Engineer: The target is a protein from a Phycisphaerae bacterium, annotated as an amino acid transporter, and this may be just one domain of it. The binder is a nanobody, numbered sequentially rather than by an antibody scheme.

Target: MDFSDFQPALFAATVMNAFEPPWCIAGGWAIDLWLGRLTRNHADVEVAIFREDQITLRDFLHDWTFRAIAADGTPRVLRDRQLLMLPVHELQARNRQGREIEFLLNECDTVDWIYRRDARIRWPRDAWTVRGAFGVPVLVPHLVLLYKSKSPRPQDELDFRTAVPELAPELRRWLAEALRLANVHHPWLQQLI

Starting nanobody: EVQLQESGGGLVQAGGSLRLSCAASGSNITILFAGWYRQAPGKQREVVAVIIGETLDYYVDSVKGRFTISRDNAKNTVYLQMNSLKPEDTAVYYCNVFLLGRGLRSEWGKGTLVTVSS

Backbone model:
């Protein structure tokens, strides 16, 4: 396993190491860090934080330029100290050297991580991450796959096929129950049971 | 267990230079990449410089051109050369490293104090 293969995620993790609130690598990089190998090419590094910490994040990365990603995918310039509310959940951050991190605003209450698309789907807040390769905190794989399940692109289907065999049976069951709440006919269900 | 020791801080006049060291000790150590961080009183700890592999480095804008991060794998040591110091560089400086097979340490050390007088 060559650390240079993970350079974009390792850069983001090193930057975020000084960020005091909870954070983790998310998306496809989280799957590969969890598996300890590259399974495909990845474009952007995604980092998850809780929505309540968005201002702390912008103060922390005060040298970076932030844009909110509107529902249509278009970046929009933020007003000073503007609070982002649902349905907006993505921030694009770019430094002057051209490095970019996509921040994903996750929902929670005092005890649970809460799925933004269906608040009945919850996971313990203090267990929403696991340590991946190089000790990098990553969003637990069953939550990564839950996000990817909405309208899976080809790379999301690959991530699912690669990750599911490595998931513990209880986590496969958890993911199946979560998917059934949204769609009892979800195509991934046959591979989770 | 891997131990990190920051050193090289001190009192220096504006325009001066200091070289900080971060020595990693323990068994089976290989440093993959490293970061230097600083924390001024009442402020959040911030990243100052990052080195990844042999050729990639990053600096926060306020220190770019003045600070240089480097490492010596034979000595398991990471350095921060700080030139043209300004009073706003006054802070406690910390390092952290990603180690092969060990990952990023979750605990911060005591750091090394840099005080830049005007």
């Amino acid at each position: 396993m060559d650390f240079s293969d993970f350079q974009p995620a390792l850069f983001a993790a090193t930057v975020m190491n000084a960020f005091e609130p909870p954070w983790c690598i998310a998306g496809g990089w989280a799957i590969d860090l969890w598996l300890g190998r590259l399974t495909r090419n990845h474009a952007d590094v995604e980092v998850a934080i809780f929505r309540e910490d968005q201002i702390t994040l912008r103060d922390f990365l005060h040298d970076w330029t932030f844009r909110a990603i509107a529902a249509d995918g278009t970046p929009r310039v933020l007003r000073d100290r503007q609070l982002l509310m649902l349905p907006v959940h993505e921030l694009q951050a770019r430094n002057r050297q051209g490095r970019e991190i996509e921040f994903l605003l996750n929902e929670c209450d005092t005890v649970d991580w809460i799925y933004r698309r269906d608040a009945r789907i919850r996971w313990p807040r203090d267990a929403w991450t696991v340590r991946g390769a190089f000790g990098v905190p990553v969003l637990v794989p069953h939550l990564v796959l839950l996000y990817k399940s909405k309208s899976p692109r080809p790379q999301d289907e690959l991530d699912f096929r690669t990750a599911v065999p490595e998931l513990a049976p209880e986590l496969r069951r958890w993911l199946a129950e979560a998917l059934r709440l949204a769609n009892v006919h979800h195509p991934w269900l046959q591979q989770l049971i | 267990e891997v131990q990190l020791q920051e050193s090289g801080g001190g009192l220096v006049q504006a325009g001066g230079s200091l070289r900080l060291s971060c020595a990693a000790s323990g068994s089976n150590i290989t440093i993959l990449f490293a970061g230097w961080y600083r924390q001024a009183p009442g402020k959040q700890r911030e990243v100052v410089a990052v080195i990844i592999g042999e050729t990639l480095d990053y600096y926060v804008d306020s220190v770019k051109g003045r600070f240089t991060i480097s490492r010596d794998n034979a000595k398991n040591t990471v350095y921060l050369q700080m030139n043209s110091l300004k009073p706003e560089d006054t802070a406690v400086y910390y390092c952290n490293v990603f180690l092969l097979g060990r990952g990023l340490r979750s605990e911060w050390g005591k750091g090394t104090l840099v005080t830049v007088s005007s």

Where do they meet?

Analyst: Along a helical stretch of the target that presents F3, Q7, L10, F11, T14, N17 and A18, with loop residues R96, Q97 and F134 nearby. The nanobody uses all three CDRs and its framework. Every structure and outcome here is computed, not measured. Each candidate is compared with the reference, the best design so far.

Engineer: What does Y58M do, in CDR2?

Analyst: It gives a predicted loss. The tyrosine rests against the target's F11 and Q97, whereas with methionine the model finds no reliable placement for the nanobody. A flexible, nonpolar chain seems a poor replacement here.

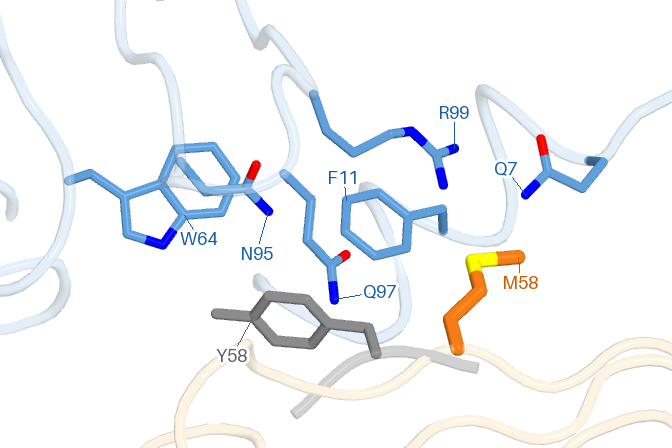
Y58M near the target's F11, N95, Q97 and R99, with the old side chain gray, the new one orange and target residues blue. In every panel, a dashed line is a polar contact in that particular model; the description keeps to bonds found in a majority of the models.

Engineer: And Y58N?

Analyst: Predicted binding is weaker, and the docking is again uncertain. Asparagine can form hydrogen bonds, but that apparently does not compensate for removing the ring from F11 and Q97. The starting design remains the reference.

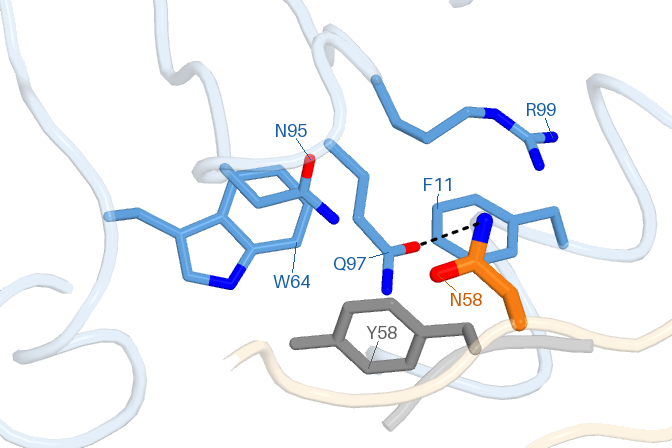
Y58N with the target's F11, W64, N95, Q97 and R99.

Engineer: What about L56N, also in CDR2?

Analyst: That is favored by the calculation and becomes the reference. Leucine lies against the target's Q7, while asparagine makes no lasting contact, so no new interaction explains the gain. A polar side chain may simply be more comfortable at this edge.

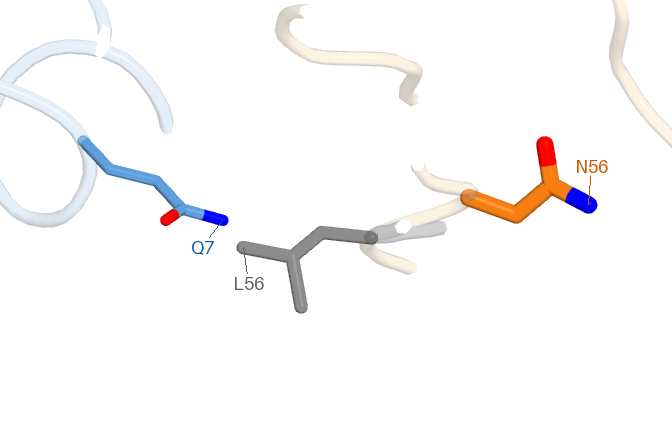
L56N beside the target's Q7.

Engineer: How do L32Y in CDR1 and F98L in CDR3 fare together?

Analyst: The candidate is more likely to bind, by the model, and both are carried forward. The binder's L32 touches the target's F3 and F134; tyrosine keeps F3 and adds a hydrogen bond to the backbone of S4. At binder position 98, the contacts shift from the target's F134 and G135 to L10 and F134.

Elsewhere, the binder's Y58 reaches the target's N95, both it and the binder's D61 gain hydrogen bonds to the target's D63, and the binder's I52 leaves L10. Neither substitution can be credited separately.

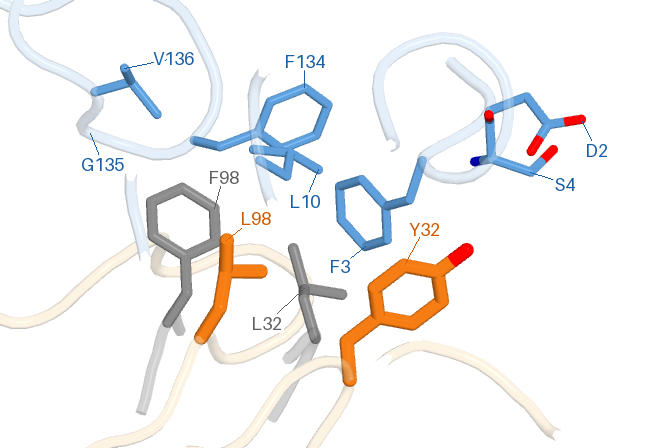
L32Y and F98L with target residues including F3, S4, L10, F134 and G135.

Engineer: What happens with Y58D?

Analyst: It brings a predicted gain and joins the reference. Aspartate gives up the tyrosine's hydrogen bonds to the target's D63 and W64, but stays against F11 and Q97, hydrogen bonds to N95 and forms a salt bridge with R99. That charge pairing plausibly makes up for the ring in a way neutral methionine and asparagine cannot, although those appear in an earlier background.

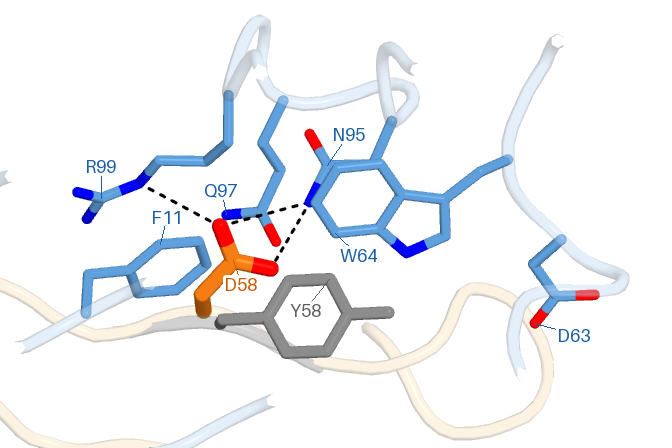
Y58D among the target's F11, D63, W64, N95, Q97 and R99.

Engineer: And Y32R with N56T?

Analyst: The pair is predicted to be harmful, so it is dropped. Arginine meets the target's F3 as tyrosine does, and threonine only grazes Q7 and R99, like asparagine. The contacts neither explain the loss nor show which substitution causes it.

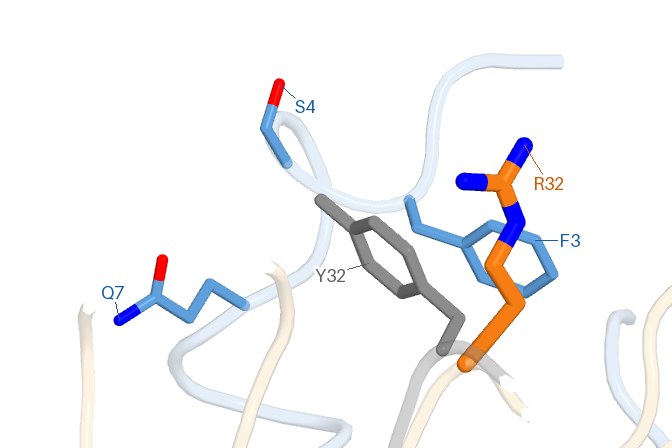
Y32R near the target's F3, S4 and Q7.

Engineer: What does N56S do alone?

Analyst: It is predicted to be harmless, with no real gain, so the reference keeps asparagine. Both side chains just brush the target's Q7 and R99, suggesting that either small polar residue will serve.

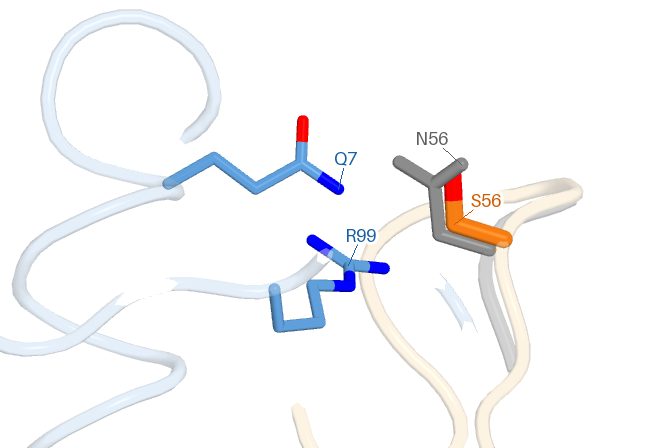
N56S with the target's Q7 and R99.

Engineer: How about Y32V with N56R?

Analyst: That gives a large predicted loss, and the model cannot settle on a binding arrangement. Valine removes the ring that meets the target's F3, while arginine could bring positive charge close to the target's R99. Either or both might be responsible.

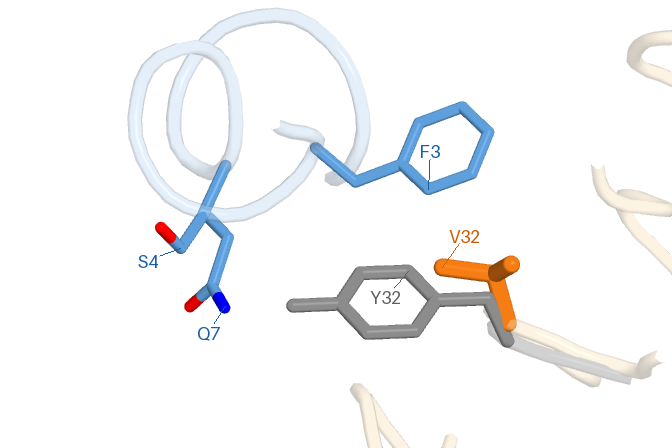
Y32V near the target's F3, S4 and Q7.

Engineer: What about D58N?

Analyst: Predicted binding is much weaker, with no trustworthy placement. Asparagine is nearly the same shape as aspartate and can still hydrogen bond, but cannot form the salt bridge to the target's R99. This supports the inference that the negative charge matters, and D58 stays.

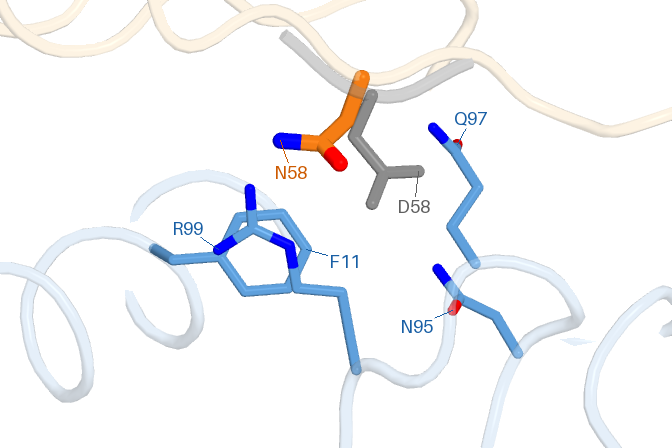
D58N, with the variant laid onto the earlier design's pose, among the target's F11, N95, Q97 and R99.

Engineer: What comes of F33Y, in CDR1?

Analyst: It is strongly disfavored by the calculation. Phenylalanine sits against the target's Q7 and L10. Tyrosine keeps L10, trades Q7 for F3 and hydrogen bonds to the F3 backbone, while the binder's D61 loses its packing against the target's D63. The added hydroxyl may demand room that is not available, so a new hydrogen bond is no guarantee of improvement.

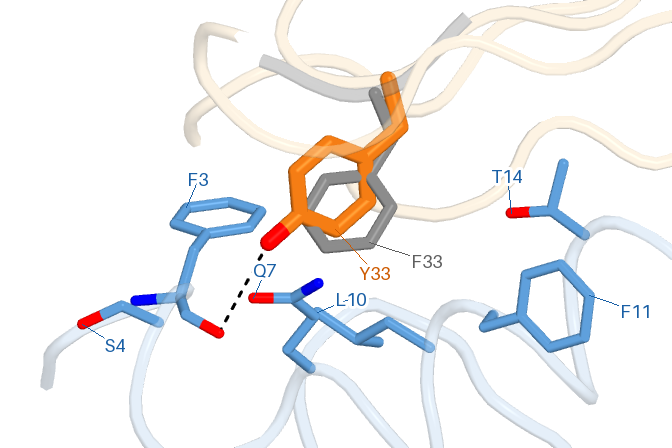
F33Y with the target's F3, S4, Q7, L10, F11 and T14.

Engineer: And G53H, in CDR2?

Analyst: The candidate is far less likely to bind, by the model. Glycine has no persistent target contact, yet with histidine the docking becomes unreliable. The contacts give no explanation; perhaps the loop needs glycine's backbone freedom or has no space for a ring.

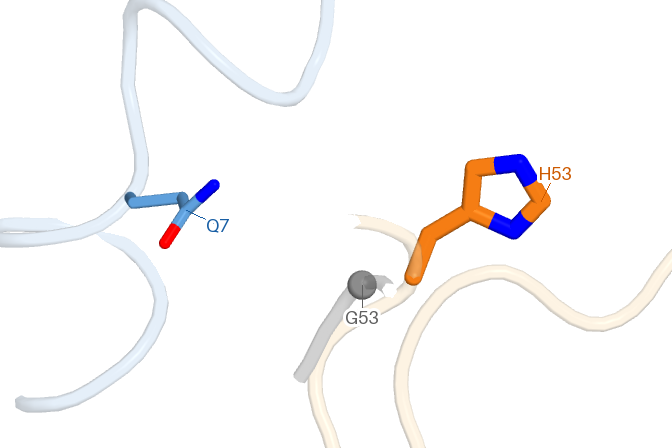
G53H near the target's Q7.

Engineer: What does L99K do, in CDR3?

Analyst: It is predicted to be very harmful. The binder's L99 only skims the target's F3, and the lysine variant has no dependable pose. So light a contact hardly explains the loss, but leucine might support the shape of CDR3.

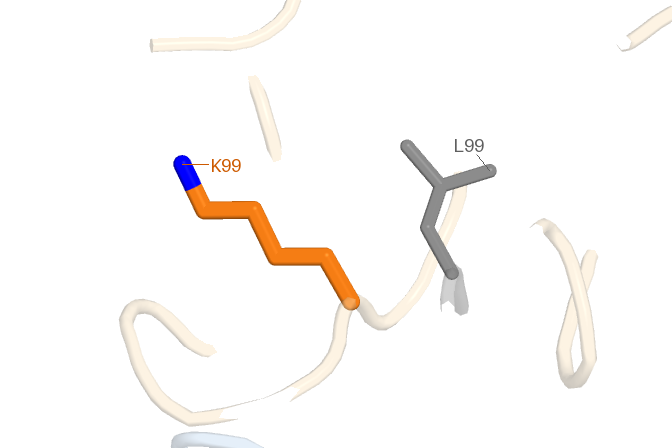
L99K, with no target residue close enough to be drawn.

Engineer: How does D57N fare, in CDR2?

Analyst: There is a large predicted loss. Aspartate makes only glancing contact with the target's Q97 and R99, and asparagine holds no consistent contact. That small difference leaves the size of the loss unexplained.

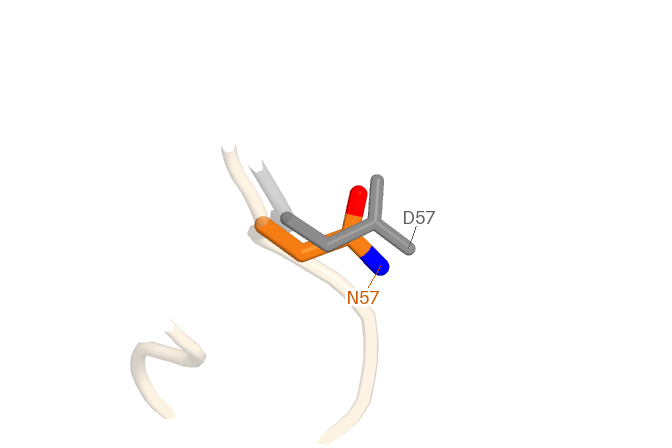
D57N, with no target residue near enough to be shown.

Engineer: And F33A?

Analyst: Predicted binding is much stronger, and this becomes the reference. Alanine gives up the ring's contacts with the target's Q7 and L10 and scarcely reaches T14. However, the binder's Y32 and I52 now both meet L10, and its framework V47 meets the target's F60. Since enlarging position 33 hurts and shrinking it helps, the ring probably keeps its neighbors from seating against the helix.

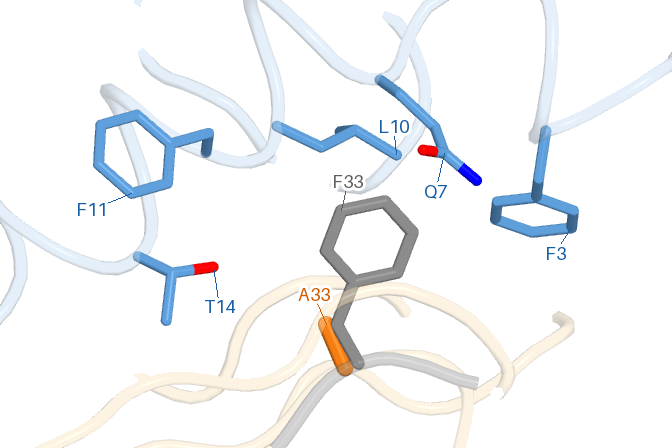
F33A with the target's F3, Q7, L10, F11 and T14.

Engineer: What about D57W together with G103Q, in CDR3?

Analyst: The calculation strongly disfavors the pair and yields no convincing complex. In the reference, the binder's D57 hydrogen bonds through its backbone to the target's R99, and its G103 lies lightly against F134 and G135. Both substitutions add bulk that could disturb those approaches, but their effects cannot be separated.

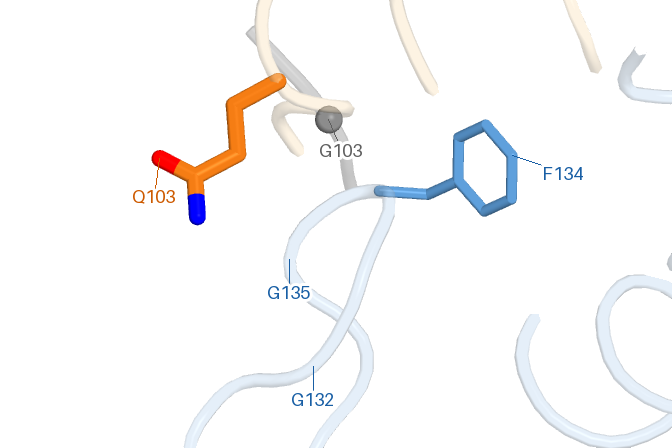
G103Q near the target's G132, F134 and G135.

Engineer: And D57T alone?

Analyst: Predicted binding is about the same, so aspartate stays. Threonine keeps the backbone hydrogen bond to the target's R99 and adds one to Q97. Negative charge therefore seems dispensable here in this reference. Asparagine's poor result comes before F33A, though, so not every small polar residue can be assumed to work.

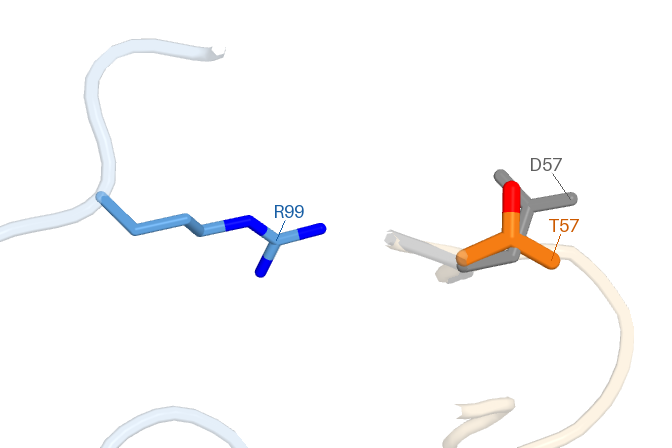
D57T beside the target's R99.

Engineer: What does I52Q do, in CDR2?

Analyst: It makes the nanobody much less likely to bind, by the model. Isoleucine nestles against the target's Q7, L10, F11 and T14. With glutamine the nanobody adopts a different pose, in which the new residue touches the target's L83 and hydrogen bonds to its backbone. A polar amide probably cannot replace a hydrophobic anchor on that largely nonpolar helix face.

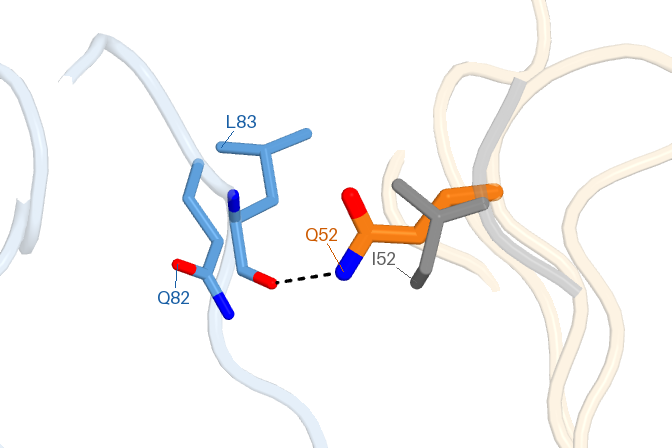
I52Q, with the old binder laid onto the new pose, near the target's Q82 and L83.

Engineer: Which design comes out best overall?

Analyst: The one carrying L32Y, F33A, L56N, Y58D and F98L. Its predicted binding is much stronger than the starting design's, and its interface is modelled with confidence.

Final nanobody: EVQLQESGGGLVQAGGSLRLSCAASGSNITIYAAGWYRQAPGKQREVVAVIIGETNDDYVDSVKGRFTISRDNAKNTVYLQMNSLKPEDTAVYYCNVLLLGRGLRSEWGKGTLVTVSS

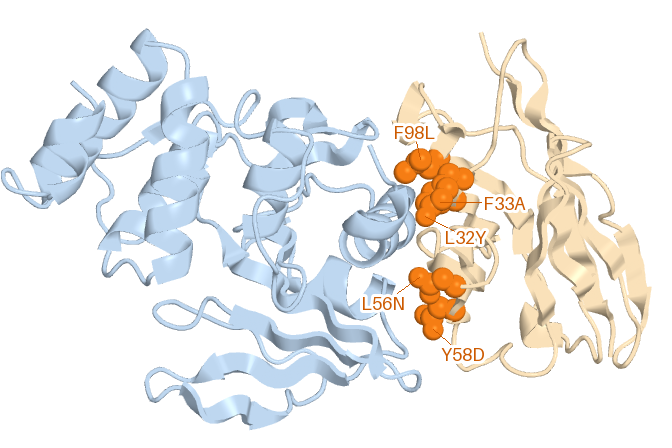
The whole final complex, with the target pale blue, the binder pale orange and side chains that differ from the start as orange spheres.

Engineer: So what does this target want from a binder?

Analyst: The predictions favor close, nonpolar cover of the target's F3, L10, F11 and T14. The binder's I52 appears central, joined by V50, Y32, L98 and L100, with a small residue at 33 leaving them room.

Beside the target's N95, Q97 and R99, they favor aspartate at binder position 58. In the final model it hydrogen bonds to N95 and Q97 and lies against R99, though the earlier salt bridge is not evident. A small polar residue suits 56, and aspartate or threonine suits 57.

The modelled interface also draws on binder positions that no candidate varies: Y37, R45 and W108 around the target's A18, V47 against V15 and F60, D61 paired with R96, and the L104 backbone bonded to that of F134.

The predictions argue against aromatic bulk at binder position 33, glutamine at 52, asparagine at 57 and neutralizing D58. They also favor keeping the binder's G53 and L99, even though neither makes much contact with the target.